Tuning a nanobody against a Clostridium DUF2577 domain-containing protein

Target sequence: MSKLNELIKREALSAVANSKPVNVLYGEVIQINPLIIRINQQKDYSEEFLVLTRNVTDYDVYIKKDNGEKEKHTIYNSLEKGEIVILLRVQGGQEFIVWDRRG

Starting nanobody: QVQLQESGGGSVQAGGSLKLSCAASGRTFGLPTMGWFRQAPGQDREFVATIILTGSTNYADSVKGRFTISRDNAKNTGYLQMNSLKPEDTAVYYCAATRILFTEREEDFAYWGQGTQVTVSS

In silico complex, binder last:
């Protein structure tokens, strides 16, 4: 009975670990072009594992002037080396959403 | 590395319809944004439509109401249904993808297909 109980516990723990649950994590931008983010001070992820939001990218806005014309302005919000970011680990994989800066 | 392959282009009469497909392969691990751009002869490439993983879409004003972008995430494939086609829709259509959510900027798209010709006769 105790050996069976240990086997059941081991298989249950393995099943949970294999699901790769969603977590909130912090990372450091260690390189740009290509983007590399270090998680837990030990593991580096390159950009194919990273999904970026508008909070961490450049984007255009159009501002309507008094004469009715729209003027394009670029908000430069891209990541810089050394910044700390909030990461969401996507369930089931090694993909991370780079949500925003921690500040 | 992500590779994109368009299909479904061709010639059609004005008022007709075409459906373009874009198959993604390689390290496609949940491509967040797929989109379509087009380039008419002698013109700059222009934004047509985007769709993100969750199904949210965005369209250029010139195609709203006529074109519908969709995707099948299980197949890593995007689609562009083009209805009520006009001669001014004649262009090479490019599939594109990026890991940036919510963008229409051509420079934000890292992955591009080779293009497929769409020709609309009057």
């Amino acid at each position: 009975m105790s050996k069976l109980n240990e086997l059941i516990k081991r298989e249950a723990l393995s099943a949970v670990a294999n699901s790769k649950p969603v977590n909130v994590l912090y990372g450091e931008v260690i390189q740009i072009n290509p983007l590399i983010i270090r998680i837990n001070q030990q593991k580096d992820y390159s950009e194919e594992f990273l999904v970026l939001t508008r909070n961490v990218t450049d984007y255009d806005v159009y501002i309507k002037k008094d004469n009715g014309e729209k003027e394009k302005h670029t908000i430069y919000n891209s990541l810089e080396k050394g910044e700390i970011v909030i990461l969401l680990r996507v369930q089931g994989g090694q993909e991370f959403i780079v949500w925003d800066r921690r500040g | 590395q992500v590779q994109l392959q368009e299909s479904g282009g061709g010639s059609v009469q004005a008022g007709g319809s075409l459906k373009l497909s874009c198959a993604a392969s390689g390290r496609t691990f949940g491509l967040p944004t797929m989109g379509w751009f087009r380039q008419a002869p002698g013109q700059d490439r222009e934004f047509v439509a985007t769709i993100i993983l969750t199904g949210s879409t965005n369209y250029a004003d010139s195609v709203k109401g006529r074109f519908t972008i969709s995707r099948d995430n299980a197949k890593n494939t995007g689609y562009l249904q083009m209805n009520s086609l006009k001669p001014e829709d004649t262009a090479v259509y490019y599939c594109a993808a990026t890991r940036i959510l919510f963008t229409e900027r051509e420079e934000d798209f890292a992955y591009w297909g080779q293009g497929t010709q769409v020709t609309v006769s009057s």

Numbering runs sequentially along each chain, without an antibody scheme. All structures and outcomes here are computed, and none comes from an experiment.

The site on the target combines nonpolar strand residues V51 and L52 with acidic E48, D58, D60 and E95. The binder meets it through CDR1 (R27, F29, P32) and CDR3 (R99, I100, L101, R105). Each candidate makes substitutions in the best binder so far, called the reference.

Candidate 1. Binder R99 packs against target E48, hydrogen-bonds to its backbone, pairs backbones with L52 and forms a salt bridge with E95. What does R99G do? Result: It is predicted to diminish binding, so R99 stays. No reliable pose emerges, perhaps because glycine removes the side-chain contacts and loosens the loop.

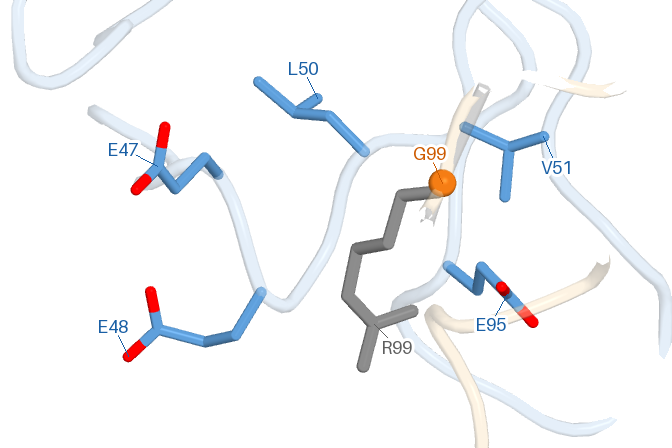
R99G overlaid on the reference pose, with the old residue gray, the new one orange, and target E47, E48, L50, V51 and E95 blue. Here and below, any dashes link polar atoms that lie close in one sampled model; the text counts only contacts that most of the models share.

Candidate 2. Binder D108, in CDR3, only grazes target D58. How does D108N fare? Result: It is superior by the score and becomes the reference. N108 hydrogen-bonds to the target's D58 backbone, while binder R99 gains hydrogen bonds to the backbones of target E47 and L50. The amide probably helps by replacing a repelling charge with a hydrogen-bond donor.

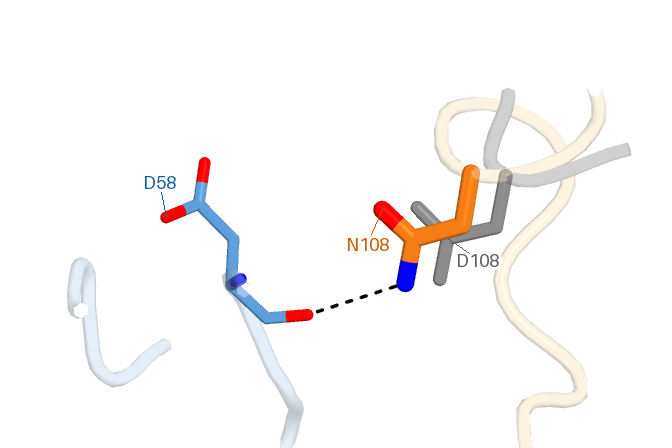
D108N beside target D58.

Candidate 3. Binder P32 rests on target V51, binder R99 engages target E47, E48, L50, L52 and E95, and binder I100 touches target T57. What follows from P32I/R99K/I100H? Result: The combination is expected to reduce affinity sharply and is dropped. The binder cannot be placed with confidence, and no single substitution can be blamed.

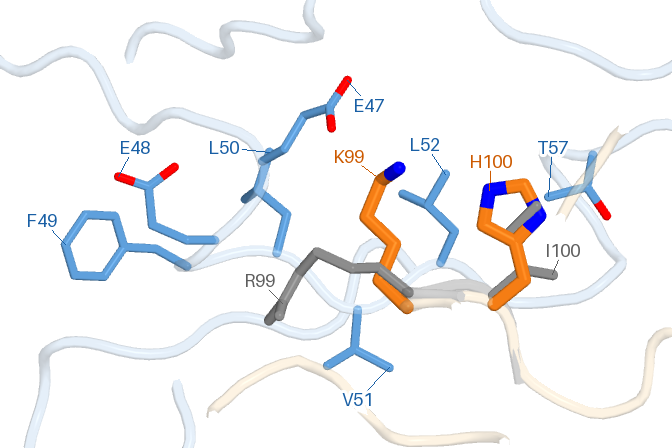
R99K and I100H near target E47 through L52 and T57.

Candidate 4. What happens when N108F replaces the amide bonded to the backbone of target D58? Result: It is predicted to be very harmful, so N108 stays. The pose becomes uncertain, plausibly because the ring cannot donate that hydrogen bond and needs more room.

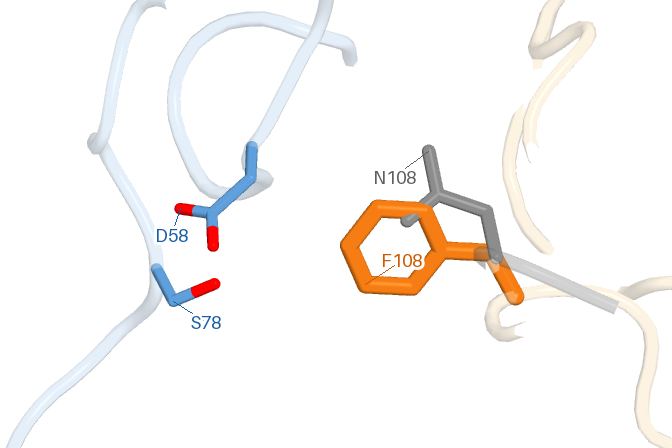
N108F with target D58 and S78.

Candidate 5. Binder F29 lies against target Q94 and E95. Does F29Q matter? Result: It is predicted to be harmless but no improvement, and F29 is kept. Glutamine makes no lasting contact, suggesting that the ring contributes little in this pose.

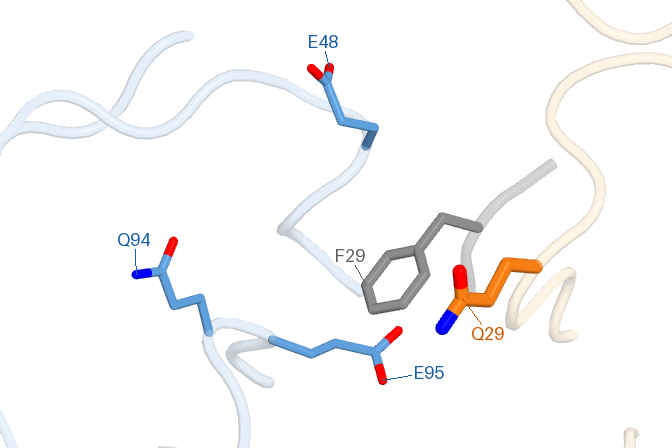
F29Q with target E48, Q94 and E95.

Candidate 6. P32R/R99V/N108D changes the proline on target V51, the arginine bridging to target E95 and the amide bonded to target D58. What is the effect? Result: The candidate is far inferior by the score and is discarded. It has no dependable pose. Losing R99 and restoring D108 both look costly given the earlier single substitutions, though their shares here are unknown.

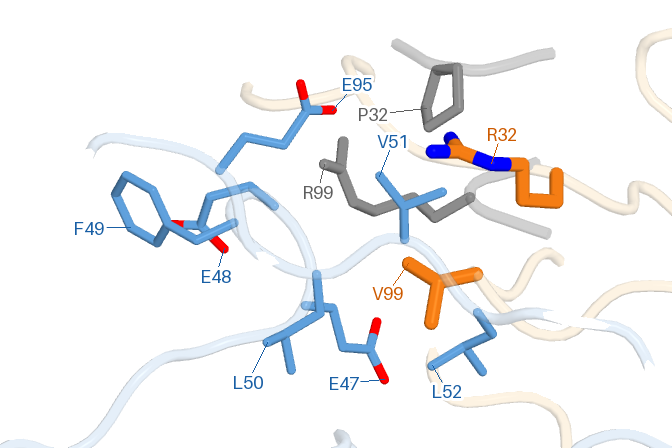
R99V and P32R near target E47 through L52 and E95.

Candidate 7. How about F29Q/I100D/N108Y, which alters the residues touching target Q94 and E95, T57, and D58, respectively? Result: This set is expected to hurt greatly, and the reference stands. No convincing complex forms in the prediction. Since F29Q alone is neutral, the likelier causes are the added acid near an acidic surface and the bulky ring at 108.

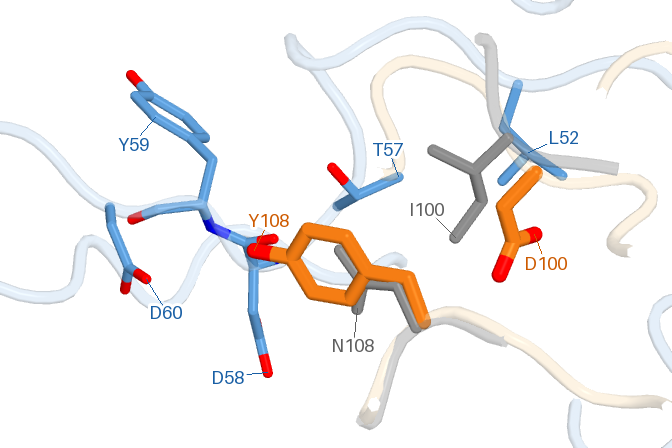
N108Y and I100D overlaid on the reference pose, with target L52 and T57 through D60.

Candidate 8. Binder L101 sits against target V51 and pairs backbones with target L52, whereas binder F102 and Y111 make no regular contact. What does L101S/F102Y/Y111D bring? Result: These CDR3 substitutions are predicted to diminish binding and are not kept. The placement is unresolved. Lost leucine packing could be responsible, but that substitution is not isolated.

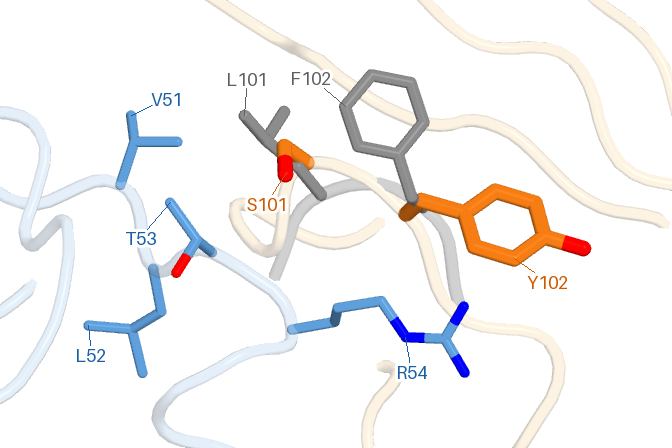
L101S and F102Y beside target V51 through R54.

Candidate 9. Binder I100 leans on target T57. How does the larger, aromatic I100F compare? Result: It is expected to reduce affinity severely, so isoleucine remains. No trustworthy pose is found. Both residues are hydrophobic, which suggests that shape matters here.

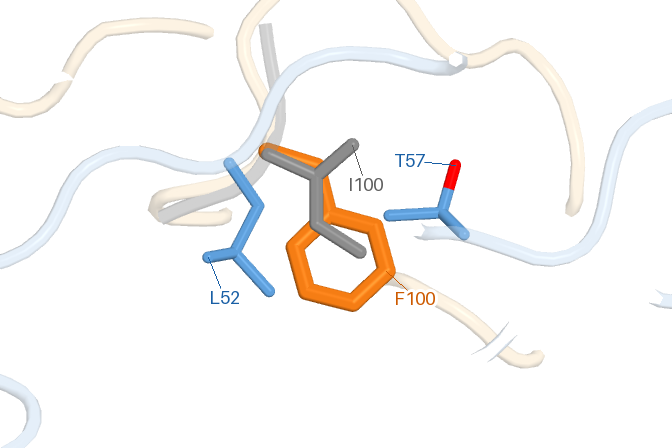
I100F with target L52 and T57.

Candidate 10. Binder R105 packs against target Y59 and D60, forms a salt bridge with D60 and hydrogen-bonds to T74. What comes of F102W/R105F/N108D, which also changes the unengaged F102 and the amide bonded to target D58? Result: The trio is predicted to be highly harmful and is set aside. Its binding mode is unclear. Removing a positive charge and adding a negative one probably suits this acidic patch poorly.

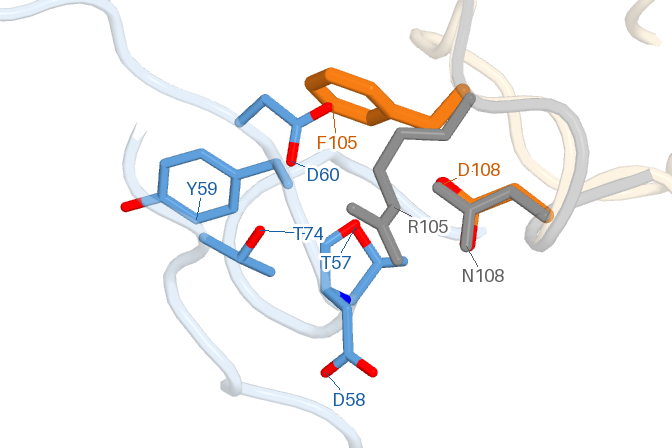
R105F and N108D overlaid on the reference pose, with target T57 through D60 and T74.

Candidate 11. In CDR1, binder R27 forms a salt bridge with target E48. What does R27T do? Result: It is predicted to boost binding and joins the reference. The salt bridge disappears and threonine makes no consistent contact in this model, so the contacts do not explain the gain.

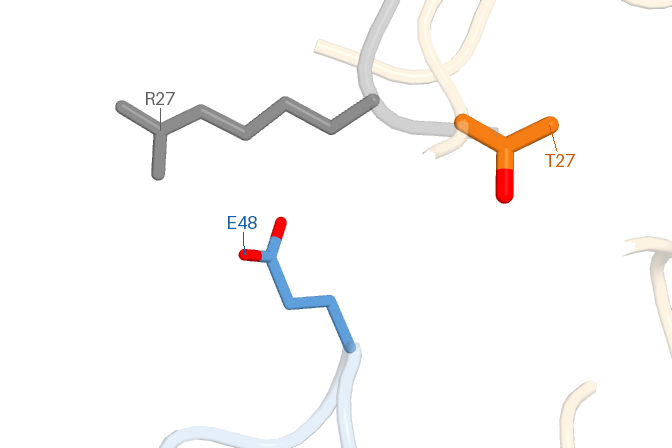
R27T beside target E48.

Candidate 12. Binder P32 touches target V51, while binder T98 and F102 have no stable partner on the target. How does P32G/T98A/F102Y fare? Result: The set is expected to enhance affinity, and all three substitutions are carried forward. The pose shifts: Y102 packs against target R54, while G32 and A98 hold no steady contact. Binder F29 leaves target Q94 and gains L50 and V51, and binder R99 loses its hydrogen bonds to the backbones of target E47 and E48. The new aromatic packing may outweigh those losses, but the credit belongs to the whole set.

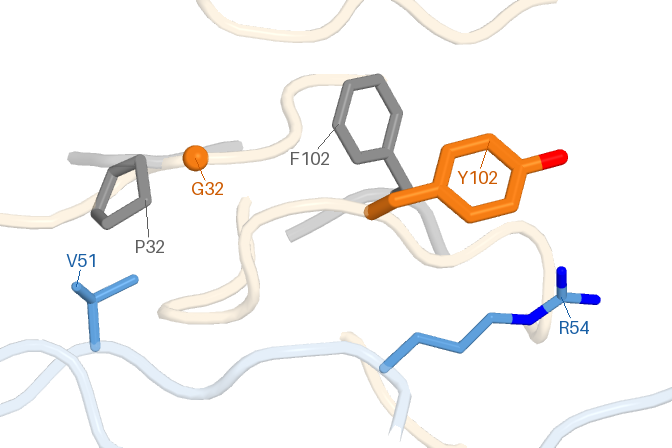
F102Y and P32G with target V51 and R54.

Candidate 13. Binder N108 still hydrogen-bonds to the backbone of target D58. What about the smaller polar side chain of N108S? Result: It is inferior by the score, so N108 stays. Serine only brushes target D58, probably being too short to keep the bond. Binder R99 regains its bond to target E47, but binder F29 loses target F49 and L50, and binder Y102 loses target R54.

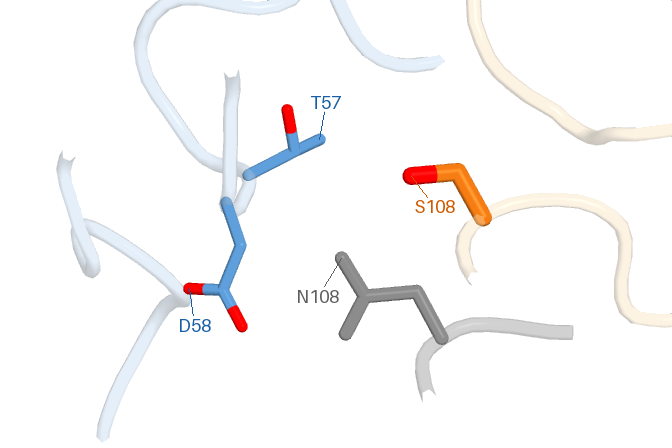
N108S beside target T57 and D58.

Candidate 14. Binder R99 now packs against target E48 and pairs backbones with target L52. What is the effect of R99H? Result: It is expected to hurt badly, and arginine is retained. Histidine keeps the backbone pairing but packs against target E47 instead. Together with R99G, this suggests that a long, positive side chain suits these acidic surroundings.

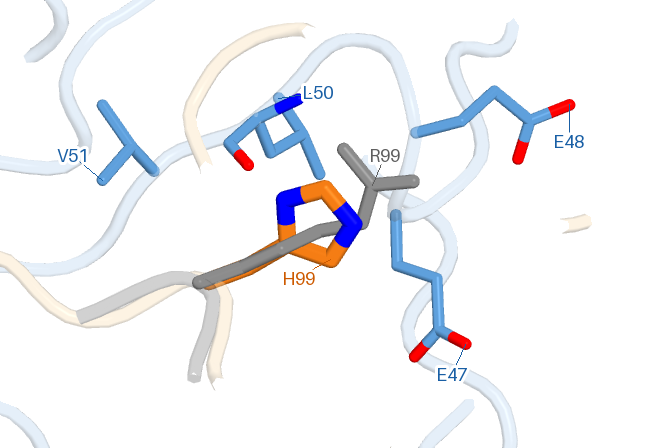
R99H with target E47, E48, L50 and V51.

Candidate 15. Binder I100 contacts target L52 and T57. What happens when I100V trims one carbon? Result: It is predicted to be harmful and is not adopted. Valine touches the same two residues, so the contacts give no clear reason, though it may fill the space less snugly.

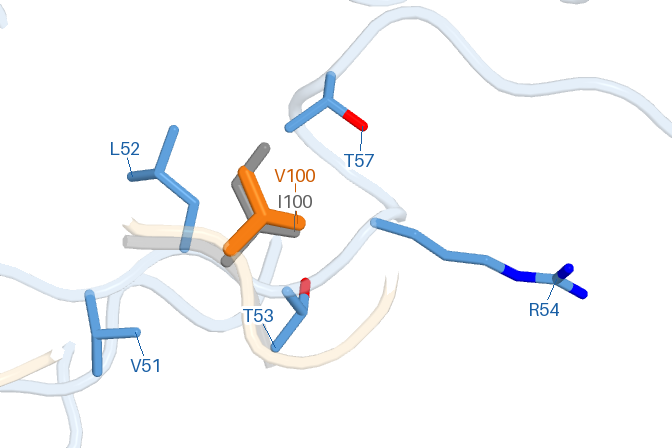
I100V near target V51 through R54 and T57.

Candidate 16. In the reference, binder T27 rests on target E48, and binder E106 has no regular partner. Binder R105 contacts target D58, Y59 and T74 and forms a salt bridge with D60. What does T27R/R105S/E106A do? Result: It is predicted to diminish binding greatly, leaving the reference unchanged. No credible pose remains. Losing the R105 contacts and undoing R27T are plausible causes that this candidate cannot separate.

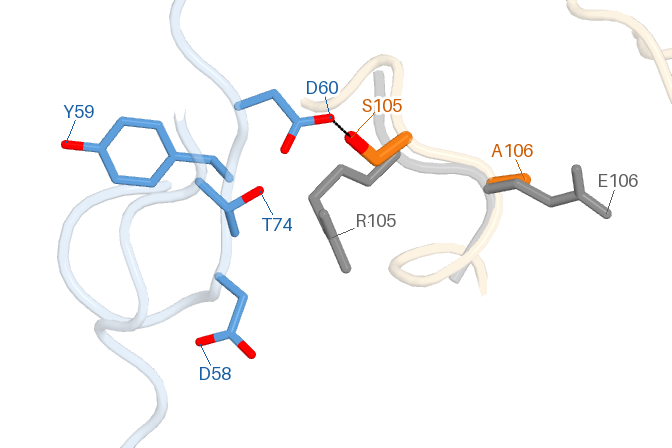
R105S and E106A with target D58, Y59, D60 and T74.

The best design is candidate 12, which carries R27T/P32G/T98A/F102Y/D108N. It is far superior to the start by the score, and its interface is predicted with confidence.

Final nanobody: QVQLQESGGGSVQAGGSLKLSCAASGTTFGLGTMGWFRQAPGQDREFVATIILTGSTNYADSVKGRFTISRDNAKNTGYLQMNSLKPEDTAVYYCAAARILYTEREENFAYWGQGTQVTVSS

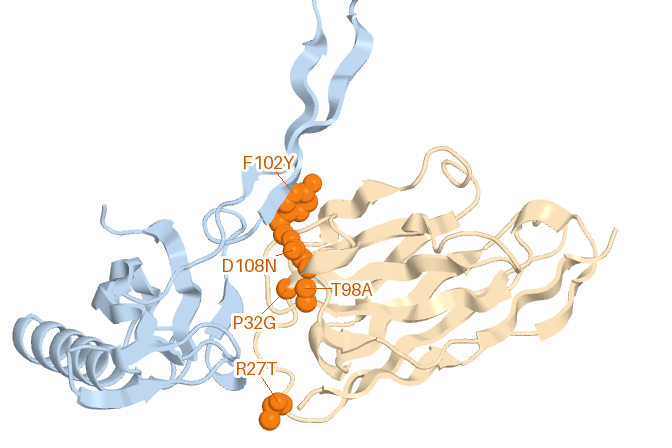
The final complex, with the target pale blue, the binder pale orange and side chains that differ from the start as orange spheres.

The predictions favor a CDR3 that pairs backbones with target L52 through binder positions 99 and 101. Around that pairing they favor aliphatic side chains, with I100 against target L52 and T57 and L101 against target V51. The acidic surroundings appear to suit arginine at 99, beside target E48, and at 105, bridging to target D60, along with a neutral asparagine at 108 that reaches the target's D58 backbone. Aromatic rings complete the modelled interface: binder F29 on target F49, L50, V51, V90 and E95, and binder Y102 on target R54. The evidence for L101, Y102 and R105 comes only from their contacts and from combined substitutions.

The predictions disfavor replacing R99, making I100 aromatic or smaller, and putting an acid, a ring or serine at 108. They also prefer threonine to arginine at 27, so not every salt bridge to this target is worth keeping.